The target is a DUF6197 family protein from Streptomyces.

Target sequence: MADIDIPAVLDQAAAHIDRVGWHQGSLYDPTQSDKAVIDCPVCAMGAINVALHGTPLFPNVQGEASTLEIVAVIENFLDLPGEGEDLPGWNDEPGRTQAGVTDALRDTADSLRYVGHEPAAAGDGGAA

Starting binder sequence: DLLEFLEDILEKDIKGEIPRESIFAIIAARIDSEDNFSNFIYFLLRVRGYYRKLAAKEEDITLSEAIERLKQQNPVFQEYFENQ

Predicted complex (target, then binder):
């Protein structure tokens, strides 16, 4: 029912990774035993969880469903289904970088906003 | 054990033997910590995605083989399931 501001969630996820660091292999880096979970480095999905739920964790089944809706958006932007890949697998690939992940999140957000800003009448008034 | 539970759930999901919405409720009923629930969900998604990726290449891979390969590649996965 409630509409999720998907571009905002994706930007917030990228900003969170900028703040706490990026992690591969799980939702958050479990080796940071002296940090609160919110302060641990996160994977891309964990960052989306933070933007939606205030935690890298899934708070419940509905929270998981909300996260997976946004995950599908970035997966499609990256054409991951065409490669038989998903966001967790993409995040965890050897050679992936923090910058590559935050760029992907922000580029997806920008793509969604650009479509909404496309000037529908830009060429129509040029008869003079 | 938790790894057998993971494999059993995924096998049933792939075969369509239980509704998708029932899977998460089943997991939530067995795993009561928010942290453990979240880790289990993440690793379930990782195995499912990895298995589908390998199957798309026409490899004759079983779910057990996909799980074993992920364990070898992912120390957090390995530690989660071995320390239960």
């Amino acid at each position: 029912m409630a509409d999720i501001d998907i571009p905002a969630v994706l930007d917030q996820a990228a900003a969170h990774i900028d703040r706490v660091g990026w992690h591969q292999g799980s939702l958050y880096d479990p080796t940071q035993s002296d940090k609160a979970v919110i302060d641990c480095p996160v994977c891309a999905m964990g960052a989306i969880n933070v933007a939606l739920h205030g935690t890298p964790l899934f708070p419940n089944v509905q929270g998981e469903a909300s996260t997976l809706e946004i995950v599908a958006v970035i997966e499609n932007f990256l054409d991951l289904p065409g490669e038989g890949e998903d966001l967790p697998g993409w995040n965890d690939e050897p050679g992936r970088t923090q910058a590559g992940v935050t760029d992907a999140l922000r580029d997806t957000a920008d793509s969604l906003r650009y479509v909404g800003h496309e000037p529908a009448a830009a060429g129509d008034g040029g008869a003079a | 054990d938790l790894l057998e539970f993971l494999e059993d759930i995924l096998e049933k999901d792939i075969k369509g033997e239980i509704p998708r919405e029932s899977i998460f409720a089943i997991i939530a009923a067995r795993i009561d910590s928010e942290d453990n629930f979240s880790n289990f969900i993440y690793f379930l998604l990782r195995v499912r995605g990895y298995y589908r990726k390998l199957a798309a290449k026409e490899e004759d891979i079983t779910l057990s083989e996909a799980i074993e390969r992920l364990k070898q590649q992912n120390p957090v996965f390995q530690e989660y399931f071995e320390n239960q």

All structures and binding effects described here are computed predictions, not measurements.

The first variant carries V76D in binder helix 5, where valine rests against target loop residues S26 and P30. The binder ends up with better predicted binding. Aspartate keeps those contacts, adds target G25 and hydrogen-bonds to target H23 and S26, probably satisfying polar groups that valine cannot. This variant becomes the template for further mutations.

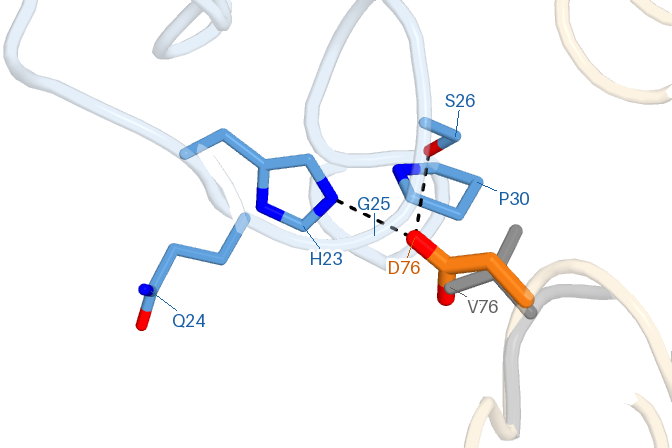
V76D, with the old side chain in gray, the new one in orange and target H23, Q24, G25, S26 and P30 in blue. Dashes in these pictures mark polar contacts in a single prediction; the text goes by what most predictions agree on, which may be fewer bonds.

E34N replaces a loop glutamate that lies against target L57. As a result of the mutation, predicted affinity holds, and the template is unchanged. Asparagine only grazes target L57, F58 and P59, suggesting that glutamate's charge and reach contribute little.

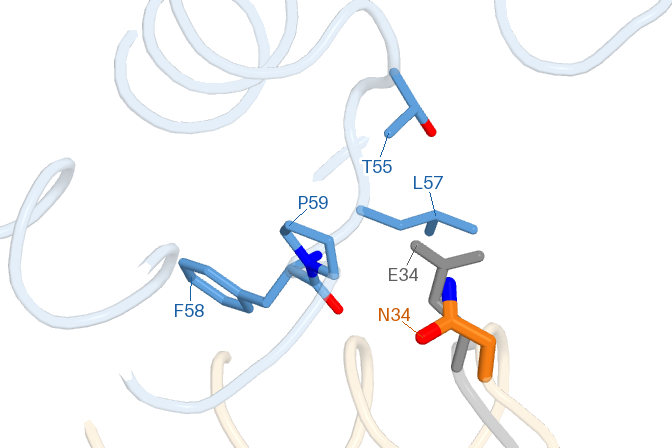
E34N beside target T55, L57, F58 and P59.

L6F alters a helix 1 leucine that has no persistent contact with the target. With this mutation, binding is expected to improve. Phenylalanine also stays off the interface, but binder R20 and E21 now meet target V61. The larger side chain may adjust how helix 2 sits, although the contacts do not establish this. L6F joins the template.

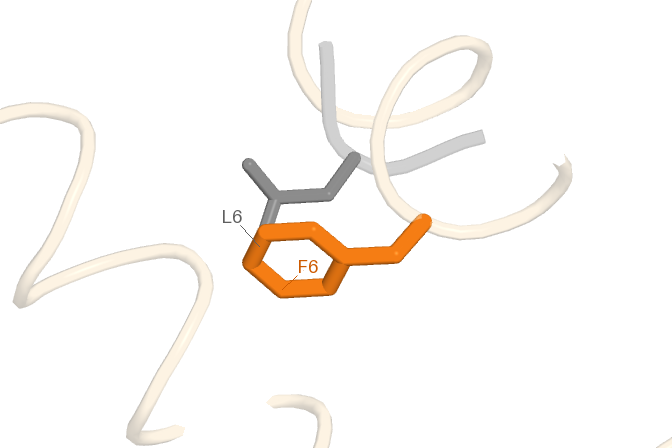
L6F, with no target residue near enough to draw.

F43Y and N74K together change a helix 3 phenylalanine touching target S26 and a loop asparagine hydrogen-bonded to the backbone of target G25. For this variant, predicted binding deteriorates sharply. Y43 only brushes target G25, K74 has no stable partner, and the binder shifts, losing its R20 and E21 contacts while F24 and F37 gain others. The missing backbone bond is a plausible cause, but the mutations are not separated here.

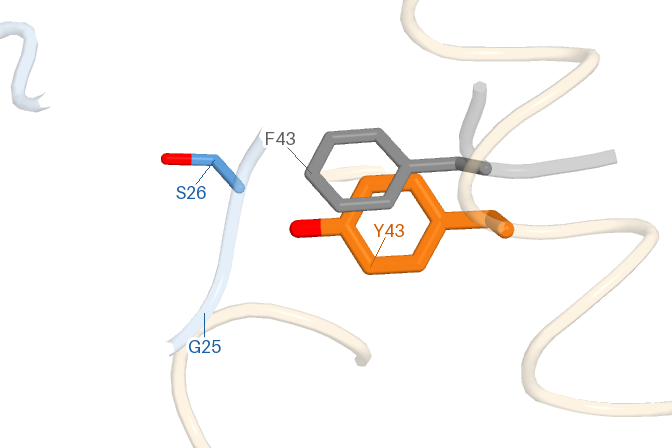
F43Y beside target G25 and S26.

Y42V shrinks a helix 3 tyrosine nestled among target S26, L27, M45 and P88. It yields a much looser binder in the prediction. No reliable bound arrangement emerges, so new contacts cannot be assigned. Valine is probably too short to fill the largely nonpolar space that the ring occupies.

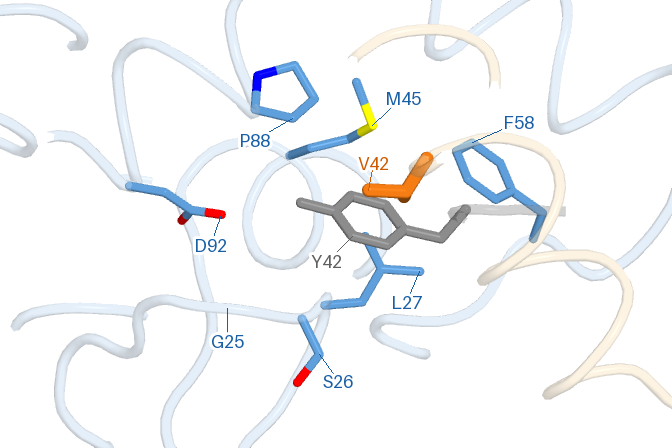
Y42V among target S26, L27, M45, F58, P88 and D92.

N74D, made alone, replaces the asparagine that bonds to the backbone of target G25. The computed outcome is a large loss of binding. D74 makes no lasting contact, and binder R20 and E21 disengage, despite added packing by F37, I41 and Y42. Aspartate is similar in size but cannot donate a hydrogen bond. Since lysine also loses this contact, the site appears to need a neutral amide.

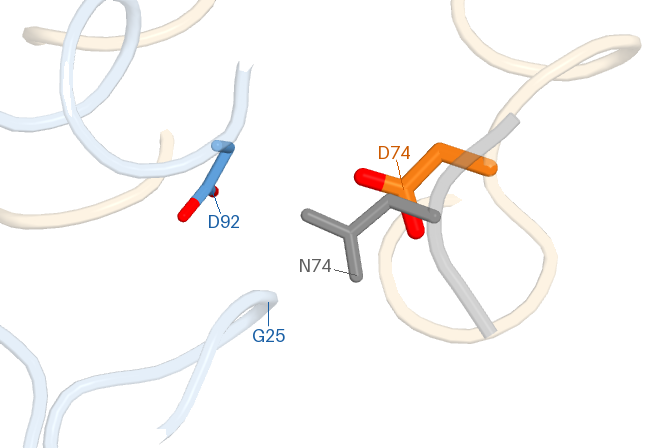
N74D beside target G25 and D92.

D35E and K53R enlarge two helix 3 residues, an aspartate hydrogen-bonded to target Y28 and a lysine that touches target G84 and pairs with E85. The binder ends up with far worse modelled binding. The hydrogen bond and salt bridge both survive, so local chemistry does not readily explain the result. The accompanying loss of the binder's R20 and E21 contacts may matter more.

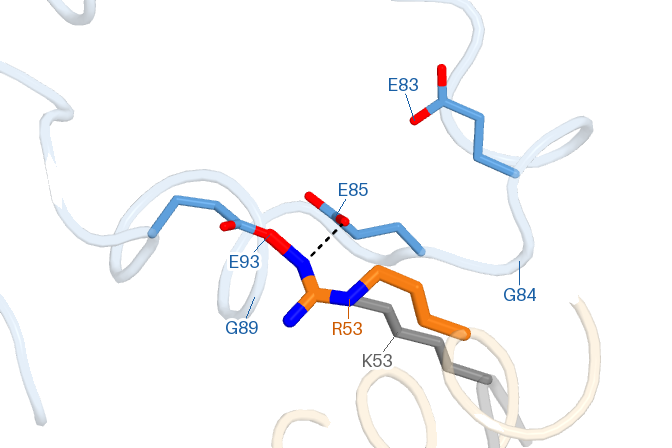
K53R near target E83, G84, E85, G89 and E93.

N39W puts tryptophan in place of a helix 3 asparagine that lightly touches target L27 and Y28. As a result, predicted affinity decreases greatly. The ring lies against target S26, Y28 and P30, and binder Y42 and R46 gain contacts, but R20 and E21 lose theirs. Extra bulk here may tilt helix 2 away from the target.

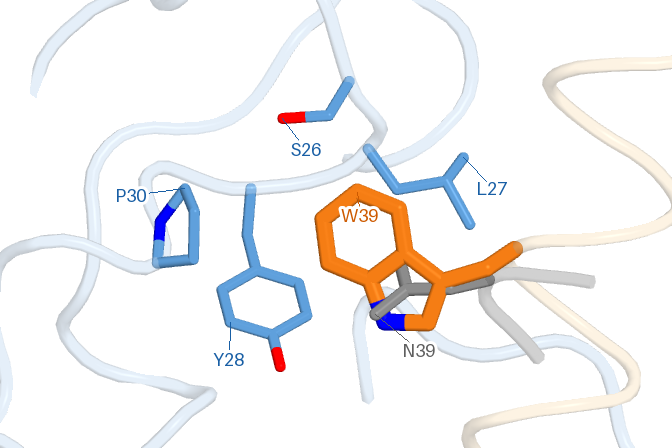
N39W beside target S26, L27, Y28 and P30.

R20K exchanges a helix 2 arginine that rests on target V61 and forms a salt bridge with target E64. Binding is expected to be severely compromised. Lysine holds neither partner, and binder E21 and L45 lose contact with target V61 and L68, respectively. Positive charge alone seems insufficient without arginine's reach and broad hydrogen-bonding group.

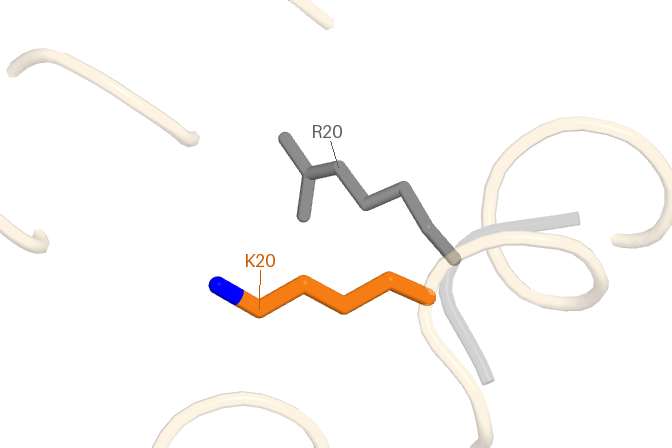
R20K, with the old binder laid onto the new pose and no target residue near enough to draw.

S38Q and R46Y both fall in helix 3. The serine touches target L57 and bonds to the backbone of target F58, while the arginine touches target P88 and pairs with target D92. For this variant, computed binding deteriorates greatly. The binder docks differently, with Q38 against target L57 and P59 and Y46 against target S26. Losing the backbone bond, the salt bridge or both could be responsible.

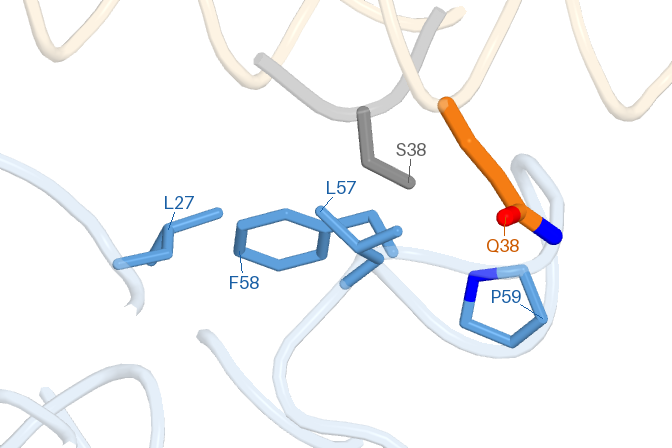
S38Q beside target L27, L57, F58 and P59.

D35P and L45H replace the aspartate bonded to target Y28 and a helix 3 leucine lying among target M45, F58 and L68. Together they yield a binder predicted to be tighter. P35 sits against target Y28 and L57, H45 hydrogen-bonds to target E64 while still touching L68, and binder Y42 reaches target C43. Proline may stiffen the start of the helix, and histidine may suit the partly polar site, but neither can be credited alone. Both enter the template.

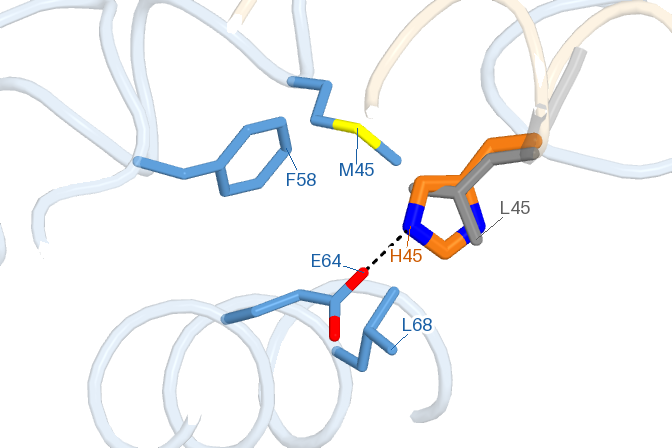
L45H among target M45, F58, E64 and L68.

P35Y replaces the newly introduced proline, which contacts target Y28 and L57. The predicted outcome is a loss of binding. Tyrosine keeps target Y28 but trades L57 for P30, and binder N39 gains a bond to the backbone of target L27. These additions apparently do not make up for proline's compact fit or rigidity.

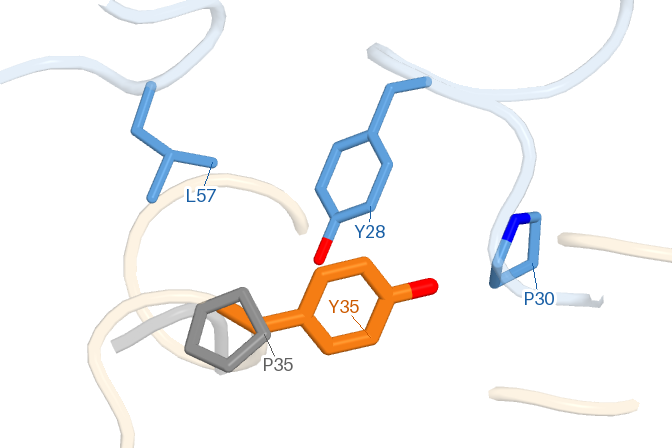
P35Y beside target Y28, P30 and L57.

F24I and D76Q change a helix 2 ring spanning target N60, V61 and E64, and the aspartate bonded to target H23 and S26. The binder ends up with much weaker predicted binding. I24 reaches only target V61, while Q76 touches target G25 and S26 without hydrogen bonds. Binder R20 and P35 also lose some packing. Either the reduced coverage or the missing bonds could explain the decline.

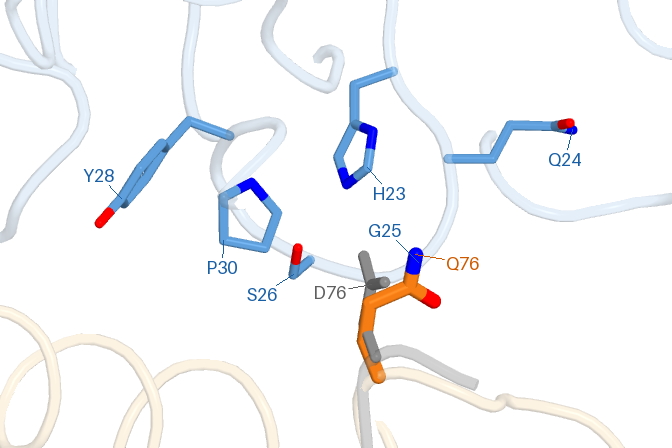
D76Q near target H23, G25, S26, Y28 and P30.

R20K is made again, now on the template containing P35 and H45, where arginine still engages target V61 and E64. As a result, modelled affinity decreases. Lysine merely skims target V61 and forms no salt bridge, and binder P35 leaves target Y28. This again points to arginine's geometry, beyond its charge.

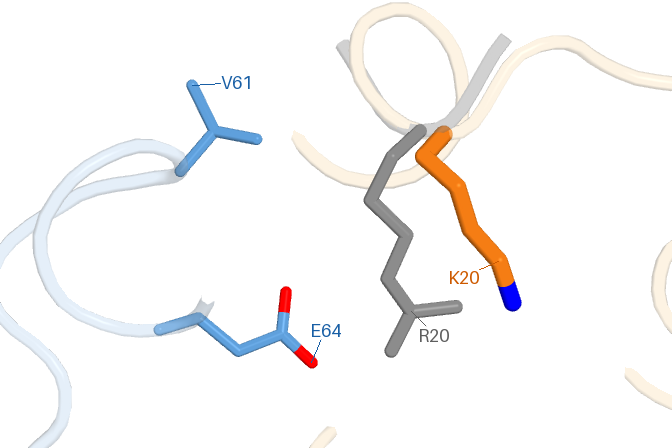
R20K beside target V61 and E64.

D1S changes the binder's first residue, which has no regular partner on the target. Binding is expected to be essentially untouched. Serine likewise stays clear of the interface, which probably explains the result, and the template keeps D1.

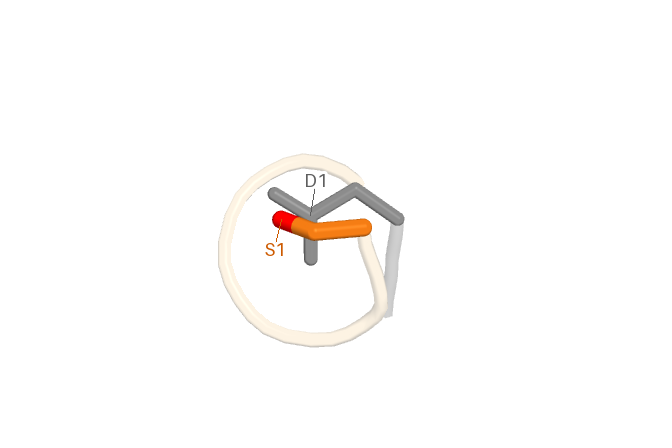
D1S, with no target residue close enough to show.

R20I and E21I replace neighbouring charged residues that both touch target V61, with the arginine also bridging to target E64. For this variant, predicted binding deteriorates markedly. I20 only grazes target E64, and I21 scarcely reaches target V61. Although valine is a natural partner for nonpolar groups, these branched side chains seem too short, and neither can form the salt bridge.

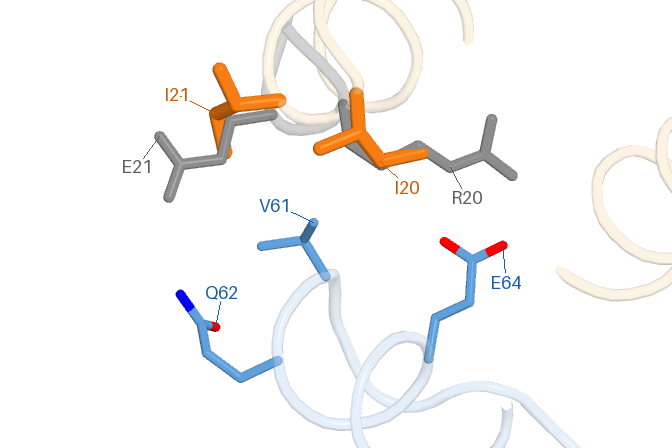
R20I and E21I near target V61, Q62 and E64.

E21V changes only the glutamate lying against target V61. It yields a far looser binder in the computation, with no dependable placement on the target. Valine may lack the necessary reach or destabilize helix 2, but the modest original contact does not account for so large an effect.

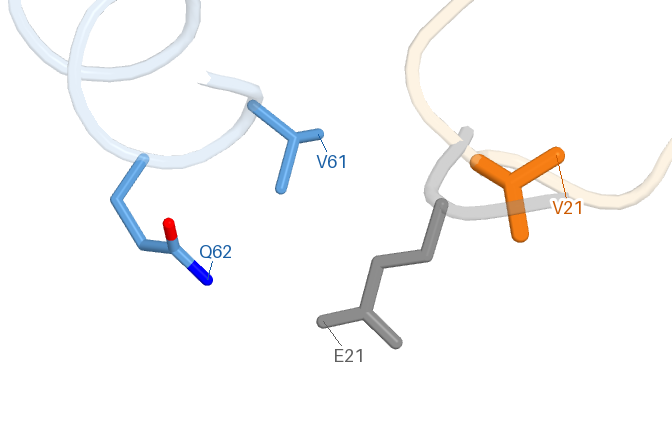
E21V, with the variant laid onto the earlier design's pose, near target V61 and Q62.

I41L swaps a helix 3 isoleucine, in contact with target F58, for its isomer. The modelled outcome is weaker binding. Leucine still meets target F58, but binder P35 loses target Y28. The different branching may subtly change how the helix is seated.

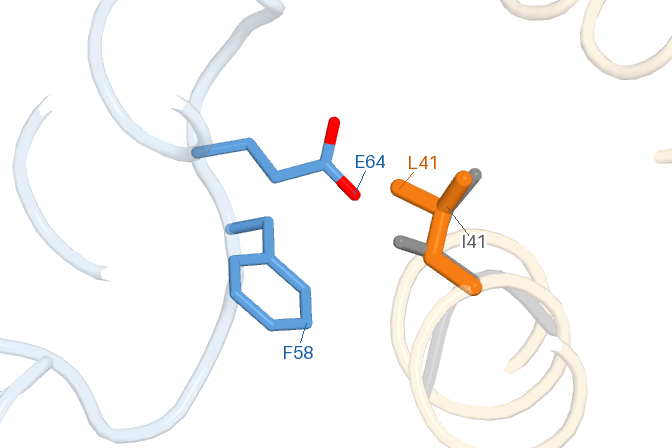
I41L beside target F58 and E64.

F24E and K53L replace the ring covering target N60, V61 and E64, and the lysine paired with target E85. The binder ends up with far worse predicted binding. E24 touches target V61 but brings negative charge close to target E64. L53 contacts target G84, with a hydrogen bond between their backbones, but offers no salt bridge. Binder R20, E21 and P35 also lose packing. Repulsion and the missing ion pair may both contribute.

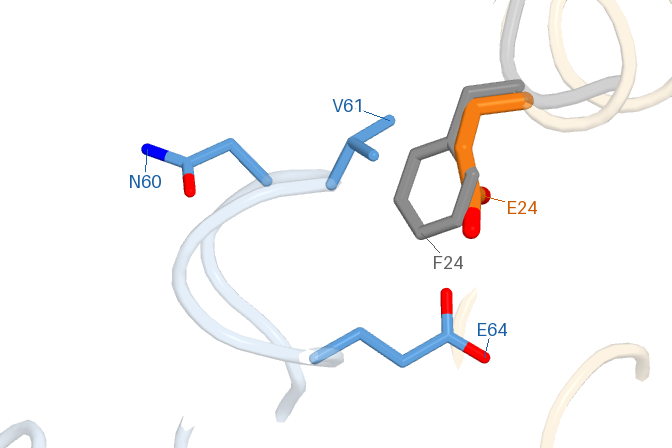
F24E beside target N60, V61 and E64.

The best design overall carries L6F, D35P, L45H and V76D. It is predicted to bind far better than the starting binder, and its interface is modelled with confidence.

Final binder sequence: DLLEFFEDILEKDIKGEIPRESIFAIIAARIDSEPNFSNFIYFLHRVRGYYRKLAAKEEDITLSEAIERLKQQNPDFQEYFENQ

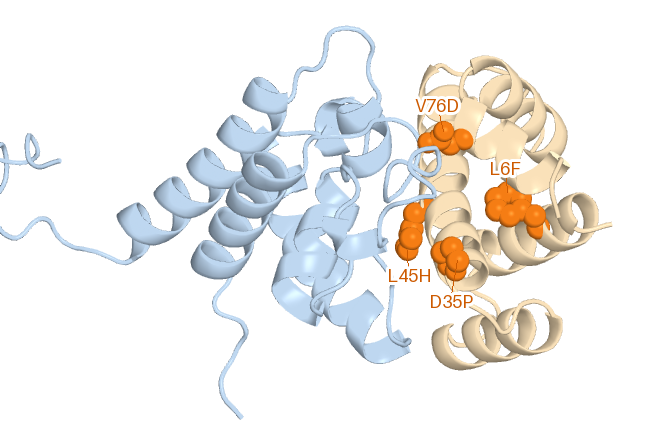
The final complex, with the target in pale blue, the binder in pale orange and the side chains that differ from the start as orange spheres.

The predictions favor an interface centred on binder helix 3, with a large aromatic Y42 against target L27, M45 and P88, and isoleucine at 41 against target F58. The pairing of compact P35 with H45, which bonds to target E64, is also favored. The target's H23 to S26 loop appears to want precise hydrogen bonding, from a neutral amide at binder position 74 and aspartate at 76. Near target V61 and E64, binder R20 and E21 are preferred, perhaps positioned indirectly by F6. Binder F24, S38, F43, R46 and K53 also look worth keeping, the last two for salt bridges to target D92 and E85, though each is changed only alongside another mutation. Binder positions 1 and 34 tolerate the polar replacements tried. The predictions argue against bulky rings at binder positions 35 and 39, short branched residues at 20, 21 and 42, and probably negative charge beside target E64. Even conservative swaps such as R20K, I41L and N74D reduce computed binding.